Fitting a minibinder to an IrrE-like protein

A tryptophan sits in a loop of this target, an IrrE N-terminal-like domain-containing protein from Candidatus Yanofskybacteria, amid a surface rich in tyrosines and glutamates. A 64-residue minibinder meets that surface mainly through its first and third helices. Every structure and outcome here is computed rather than measured.

Target sequence: MKRPEIYLVESKSRQDLAQMFMRFQEYYESPEFKGKTFSVDEFVHWYTQKYKAFTYTRDWYGFNMPASVLEPFRNGQFDPLTSKETNLLKLCEKADANSYIIGVTPNAEYFKETVKHEFVHGAFHVNYFYRDEVKACLADNSVKEVSFGLKKMGYHQDVFADETNAYVLIEPETIQEFVSVSNTKHLREDLSKVFQKHFGFSILDAKIHELISRVEHVTI

Starting binder: MGYERELRREFFKELRDYRKITGSSRGFLSWLKRNEPRLYQLMMERIGPNFESEEELERFLSRR

A model of the two together, with the target as the first chain:
């Protein structure tokens, strides 16, 4: 591909990562700020009032969004930008609206799982034909129980296919924490074949360095 | 759902670790409130409304 579709921004500092992503993420999906223009000071004030301290940079350590979220920030809607926000825009300057951006903090216990999980979300976002075939694959009764569990855990129905695909492929044991039905082995095999058809490798067998080689990887 | 996914994934991993240590999900929410109060608060804001009580939520997590 001539442009990176998936960007992986990695930082050992949860504070630095959160300061970089905060306004983008809150504009994208915050219950209070989604689709609204706000300053850093306005958000800090609101968060502090609600949670009695500004703990955002300690509370959040993983971020992801479509690159289309960057557009209002590029257009001056959120001026003045912080230096970290300006840096994210520069790091993703070649991204188009269909690109996907992932921010992660390394964790030795969970890092491989997190990168694989987020890669699958990125793949689902950037490839229409993959996404369409995943949805077709999920059309059976075992998915209803997963969907029910996701709903009870506060996921919106618009993300059920995306979340089911990622959990079944990458974290099938985690599904067991909120779903009583544990028989996802056949579904996992089928979803793995769909992934391999569209991306040319096995997501189940992929090594972390192979995934990193397929994204625009930035350490900050 | 960007960082909302990470919040839920962290919650589920805490639950898994709790079960490994204690053998049960019983008392998990009280333990989380004491030891990870922010994670508890953020998660209860998002999923608490889906249950009539913390007892119902704990039963839901236990039926796994």

Binder residues are spelled out, as in leucine 7, while three-letter names such as Trp60 belong to the target. Each design is compared with the parent sequence, the best so far.

Do glutamate 45 to phenylalanine, asparagine 50 to phenylalanine and arginine 64 to asparagine leave binding about equal? The original residues hydrogen-bond to Tyr51, the Lys151 and Lys152 backbone, and the Gln176 backbone, respectively. No, predicted binding is far worse. No reliable pose emerges, so the loss of those bonds is only a possible explanation.

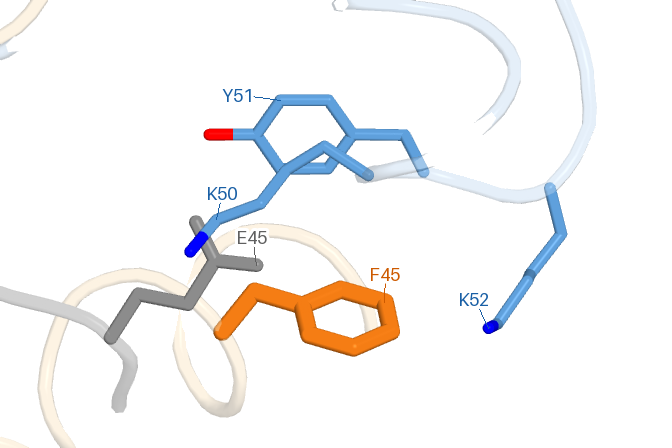
Glutamate 45 to phenylalanine near Tyr51, with the old side chain gray, the new one orange and target residues blue. The close-ups each come from a single predicted structure, whose polar contacts are dashed; the text counts only contacts that most of the models share.

Would glycine 2 to alanine, glutamine 41 to alanine and asparagine 50 to serine help? The glycine's backbone bonds to Glu29 and Asn64, the glutamine rests on Tyr51, and the asparagine holds Lys151 and Lys152. No, they are expected to hinder binding greatly. The Asn64 and Lys151 bonds vanish and alanine 41 leaves Tyr51, losses that may add up.

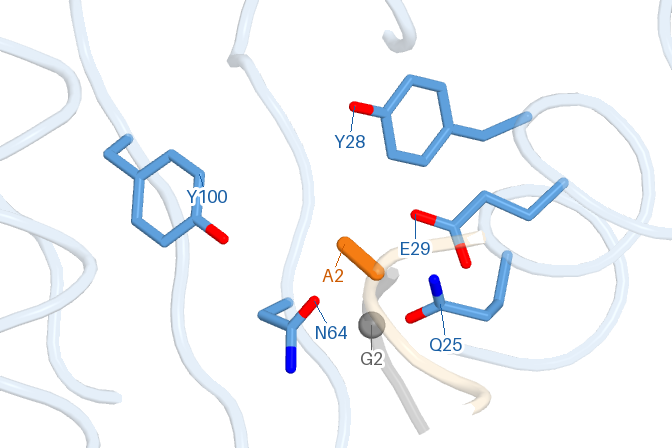
Glycine 2 to alanine near Glu29 and Asn64.

Which way does affinity move with tyrosine 3 to glutamine, arginine 5 to glutamate and aspartate 17 to alanine? In helix 1, the tyrosine nestles against Glu26, Trp60 and Phe63, the arginine pairs with Asp162 and Glu163, and the aspartate grazes Tyr110. Predicted affinity drops steeply. The binder cannot be placed with confidence, though a glutamate among target acids plausibly contributes.

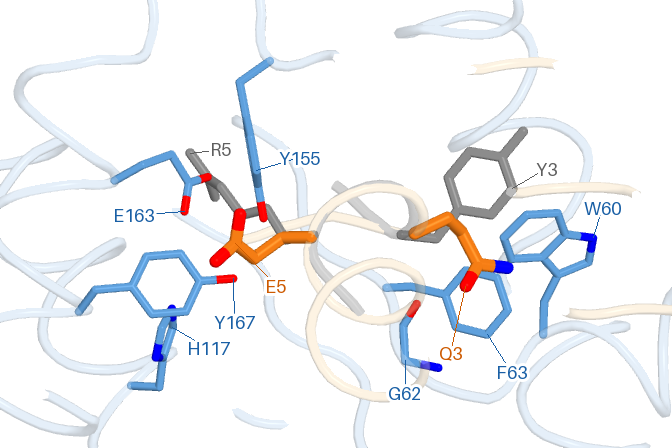
Tyrosine 3 to glutamine and arginine 5 to glutamate, overlaid on the parent pose near Trp60 and Glu163.

On a budget for improvements only, does glutamate 6 to glutamine qualify? The glutamate touches Gly62 and lies near the similarly charged Glu118. It doesn't; predicted binding is flat, and the parent sequence stays. Glutamine bonds to the Asp59 and Tyr61 backbone, but the contacts don't explain why this brings no gain.

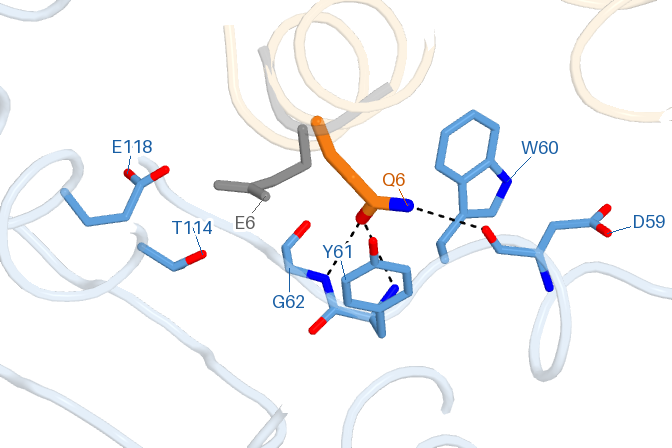
Glutamate 6 to glutamine near Tyr61 and Glu118.

Does arginine 38 to isoleucine make a better or worse binder? This helix 3 arginine touches Thr55 and forms a salt bridge with Asp59. Neither; the prediction is comparable, and the mutation is not kept. Isoleucine lies against Tyr51 and Asp59, perhaps compensating for the lost bridge.

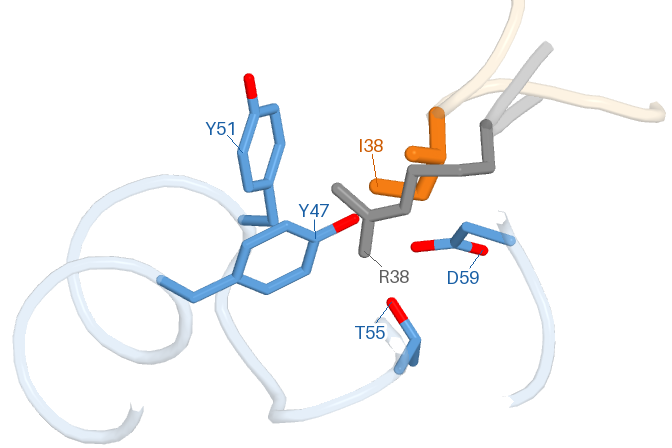
Arginine 38 to isoleucine near Tyr51 and Asp59.

Is binding about the same after leucine 7 to alanine, which shortens a helix 1 side chain resting on Trp60? No, it is predicted to be worse. Alanine still reaches the tryptophan, but probably covers less of its broad ring.

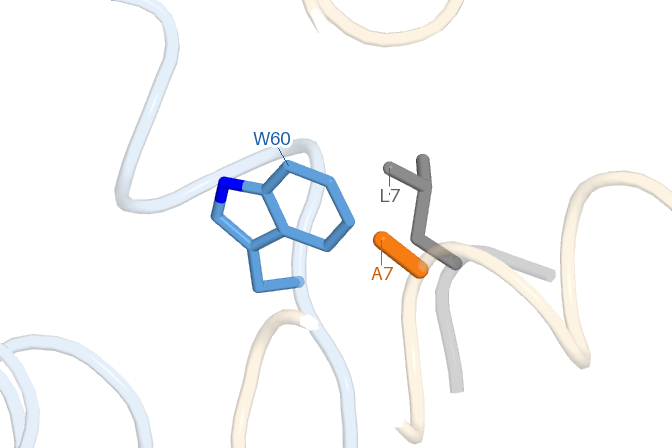
Leucine 7 to alanine beside Trp60.

Would you expect arginine 5 to histidine to help? Besides its salt bridges to Asp162 and Glu163, the arginine bonds to Asn64 and Tyr100. Yes, predicted binding improves, and this becomes the parent sequence. The pose shifts, with histidine against His117 and Tyr167 and hydrogen-bonded to Glu118. A compact polar ring may suit these aromatic neighbors better than a long charged chain.

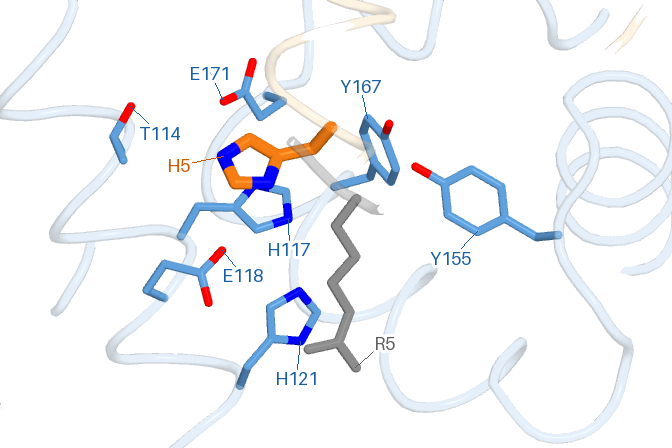
Arginine 5 to histidine near His117, Glu118 and Tyr167.

Where does glutamate 4 to leucine send affinity? This helix 1 glutamate only brushes Trp60 and Tyr155. Sharply downward, in the prediction. Leucine finds no lasting partner and glutamate 6 loses its packing against Thr114, which hardly explains so large a drop.

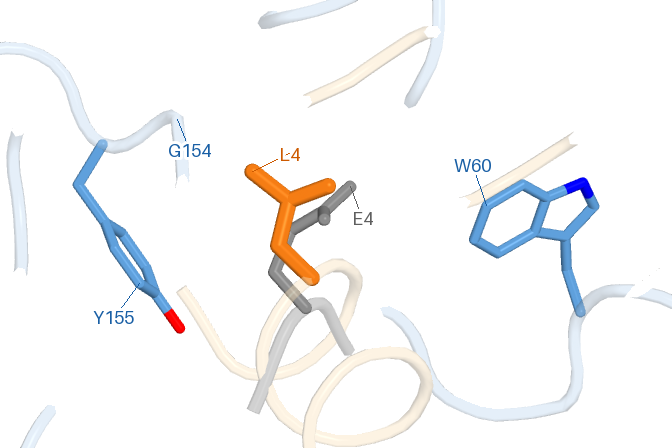
Glutamate 4 to leucine near Trp60 and Tyr155.

With histidine 5 present, does glutamate 6 to glutamine earn a place? The glutamate now touches Tyr61 and bonds to Thr114. It doesn't; modelled binding stays level. Glutamine bonds instead to the Tyr61 and Gly62 backbone, apparently an even trade.

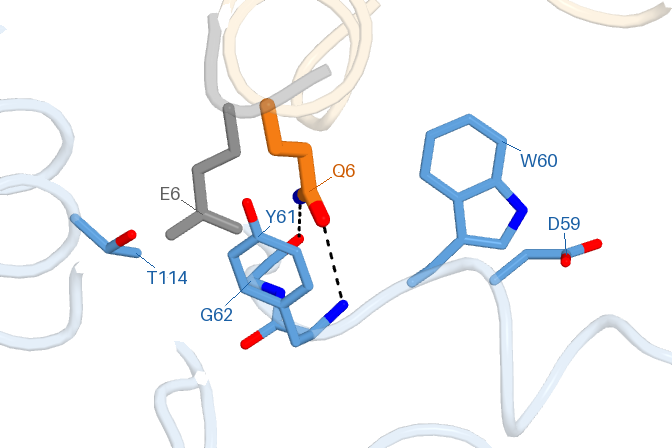
Glutamate 6 to glutamine near Tyr61, Gly62 and Thr114.

Is the binder better or worse with arginine 19 to isoleucine, asparagine 50 to aspartate and arginine 64 to glutamine? Both arginines pair with Glu177, while the asparagine holds the Lys151 and Lys152 backbone. It is predicted to be much worse. There is no dependable pose, but removing positive charge near Glu177 is a plausible cost.

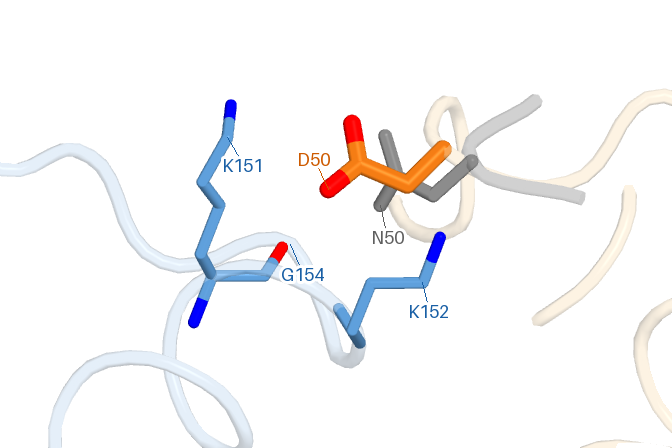
Asparagine 50 to aspartate near Lys151 and Lys152.

Does a design with glycine 2 to serine, glutamate 6 to glutamine and glutamate 45 to aspartate bind about like its parent? The glycine now skims Asn64, glutamate 6 bonds to Thr114, and glutamate 45 engages Lys50 and Tyr51. No, it is predicted to bind better, and all three mutations enter the parent sequence. Serine bonds to Glu29 and Asn64, glutamine to the Tyr61 and Gly62 backbone, and aspartate keeps both partners. Glutamine alone is neutral, which suggests a role for the other two without separating them.

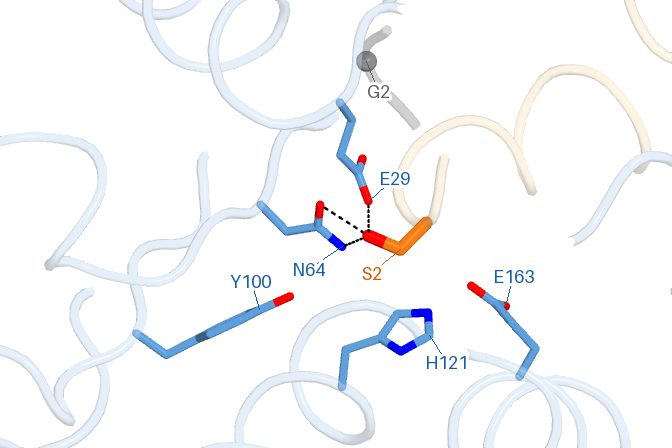
Glycine 2 to serine near Glu29 and Asn64, with the old binder overlaid on the new pose.

Would glutamate 4 to leucine help now that the glutamate lies against Trp60? No, it is expected to hinder binding. Leucine moves to Gly154 and Tyr155 while serine 2 loses its Glu29 bonds, suggesting a disturbance at the start of the helix.

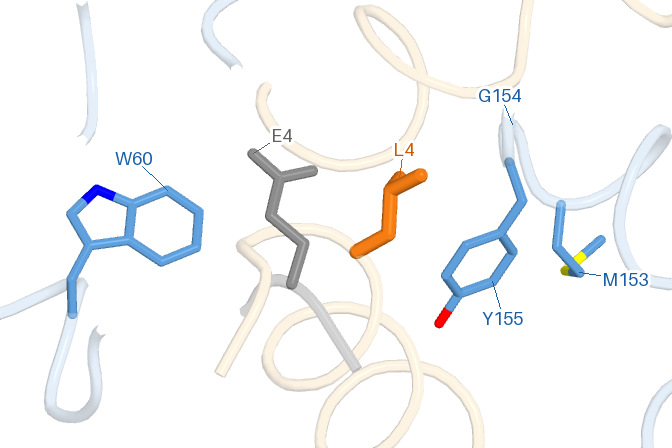
Glutamate 4 to leucine near Trp60, Gly154 and Tyr155.

How does affinity shift with glutamate 4 to phenylalanine, leucine 42 to methionine and phenylalanine 51 to proline? The glutamate meets Trp60, the helix 3 leucine meets Tyr51 and Asp59, and the loop phenylalanine meets Lys152. Computed affinity falls a long way. The new ring reaches Pro31 and Trp60 and methionine keeps leucine's partners, but proline leaves Lys152 and serine 2 loses its Glu29 bonds. Either loss could matter.

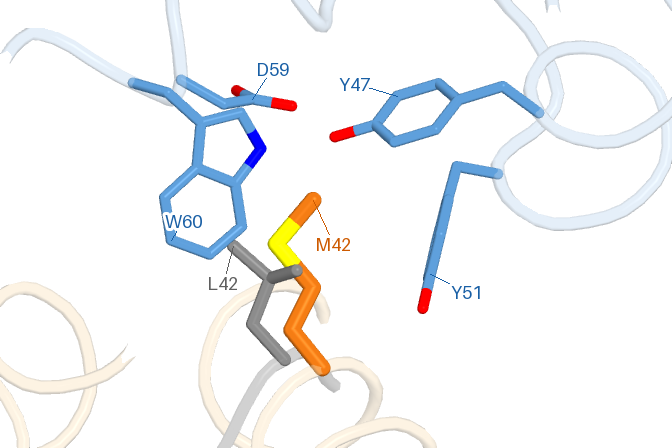
Leucine 42 to methionine near Tyr51 and Asp59.

Are glutamate 4 to glutamine, methionine 43 to isoleucine and arginine 46 to tyrosine worth paying for? The glutamate touches Trp60, the methionine grazes Met153, and the arginine bonds to Tyr51. They aren't; predicted binding declines. Glutamine stays on Trp60, isoleucine has no stable contact, and tyrosine turns toward Pro31 and Trp60. Hydrogen bonds lost at binder positions 46 and 50 may outweigh the new packing.

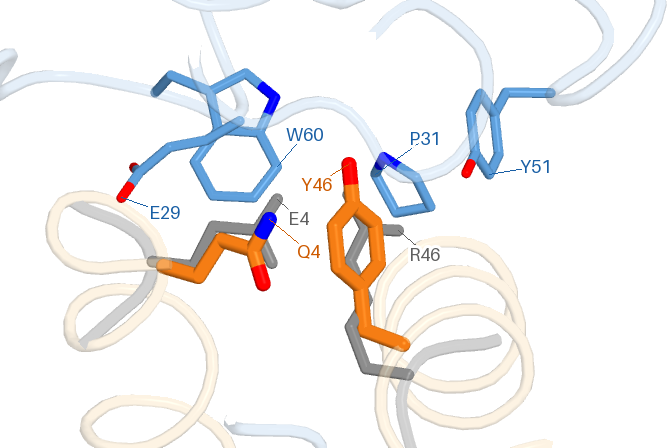
Arginine 46 to tyrosine and glutamate 4 to glutamine near Pro31, Tyr51 and Trp60.

Do phenylalanine 12 to alanine, methionine 43 to phenylalanine and isoleucine 47 to valine give a stronger or weaker binder? All three sit by Met153, and phenylalanine 12 also covers Glu177 and Phe178. Weaker, by prediction. Alanine and the new phenylalanine both touch Phe178, and valine keeps Met153, but the rearranged side chains may fill this oily patch less snugly.

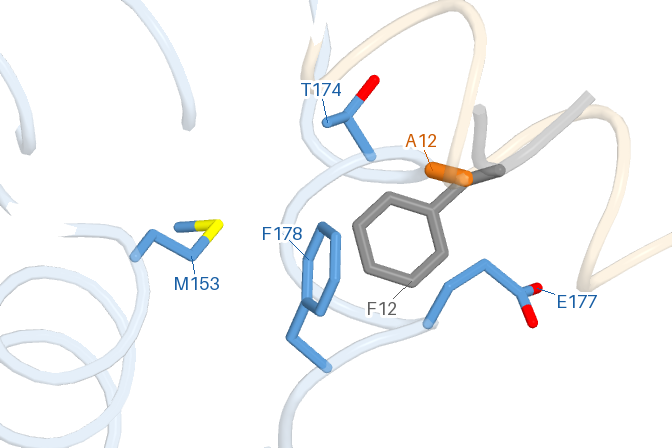
Phenylalanine 12 to alanine near Met153 and Phe178.

Is binding unchanged by methionine 1 to leucine, leucine 7 to isoleucine and leucine 42 to tyrosine? The first touches Glu29, the second Trp60, and the third Tyr51 and Asp59. No, modelled binding is worse. Leucine 1 moves to His121 and Glu163, isoleucine keeps Trp60, and tyrosine bonds to Tyr47 and Asp59. Bonds lost by serine 2 and arginine 46 may offset these gains.

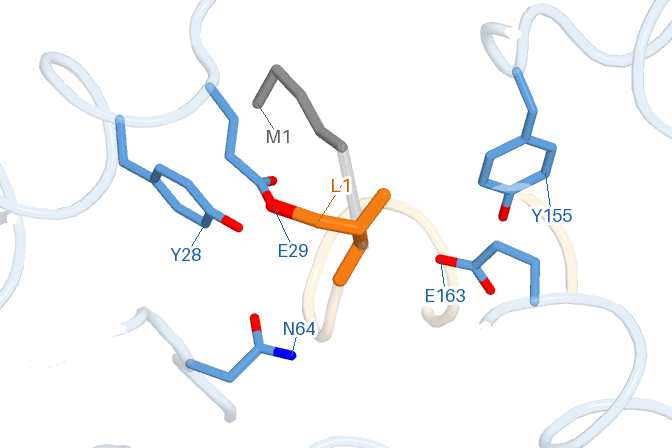
Methionine 1 to leucine near Glu29 and Glu163, with the old binder overlaid on the new pose.

Should lysine 13 to tyrosine, leucine 42 to glycine and aspartate 45 to glutamate aid engagement? The lysine scarcely reaches Tyr110, the leucine lies on Tyr51 and Asp59, and the aspartate holds Lys50 and Tyr51. No, predicted binding suffers badly. Tyrosine gains a bond to Glu171, but glycine loses contact and glutamate keeps only Lys50. Glycine may also loosen helix 3.

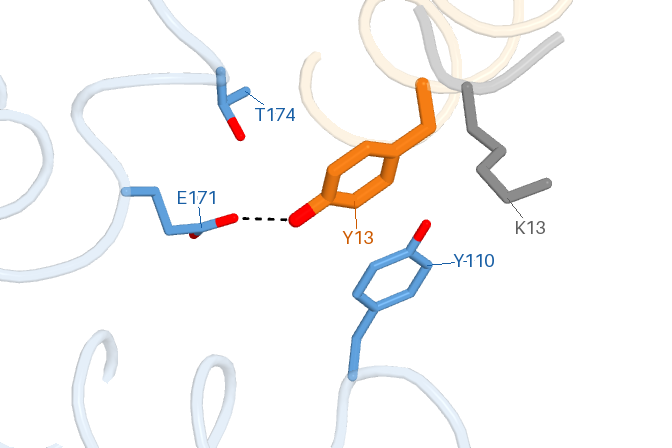
Lysine 13 to tyrosine near Tyr110, Glu171 and Thr174.

Does affinity rise or fall with arginine 16 to leucine, isoleucine 47 to glutamate and arginine 64 to tyrosine? Arginine 16 bridges Glu173 and Glu177, the isoleucine rests on Met153, and arginine 64 bonds to the Gln176 backbone. Predicted affinity falls heavily. No trustworthy pose remains, though lost salt bridges and a charge beside oily Met153 are reasonable suspects.

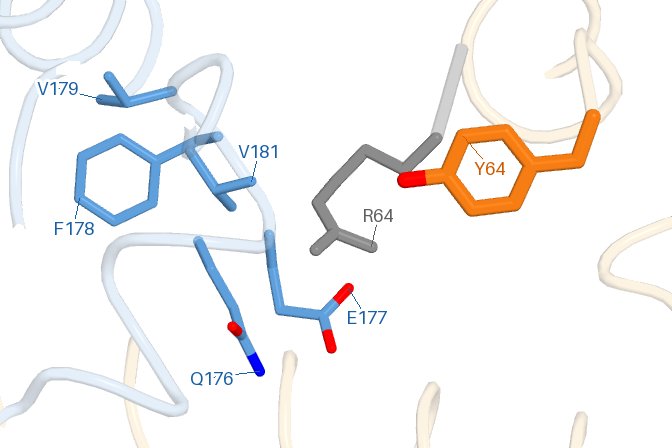
Arginine 64 to tyrosine, overlaid on the parent pose near Gln176 and Glu177.

The best design carries glycine 2 to serine, arginine 5 to histidine, glutamate 6 to glutamine and glutamate 45 to aspartate. It is predicted to bind far better than the start, with a confidently modelled interface.

Final binder: MSYEHQLRREFFKELRDYRKITGSSRGFLSWLKRNEPRLYQLMMDRIGPNFESEEELERFLSRR

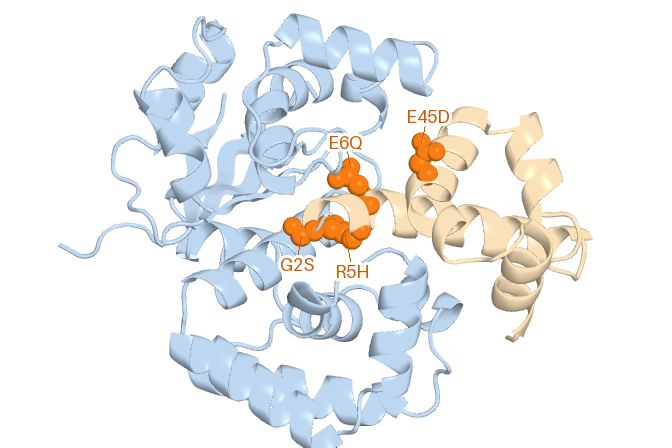
The final complex, with the target pale blue, the binder pale orange and the mutated side chains as orange spheres.

The predictions favor a helix 1 with compact hydrogen-bonding residues near its start: histidine 5 against His117, Glu118 and Tyr167 and, less certainly, serine 2 between Glu29 and Asn64. They also favor keeping leucine 7 and glutamate 4 beside Trp60. Position 6 accepts glutamate or glutamine, and position 38 tolerates isoleucine in the starting binder.

The remaining preferences come from grouped mutations and are more tentative. The models favor aromatic residues at 3 and 12, hydrophobic ones at 42, 47 and 51, an acid at 45 for Lys50 and Tyr51, asparagine 50 for the target backbone, and arginines 16, 19 and 64 around Glu173 to Glu177. They argue against stripping those positive charges, putting acids at 5 or 47, or giving up established hydrogen bonds for extra bulk.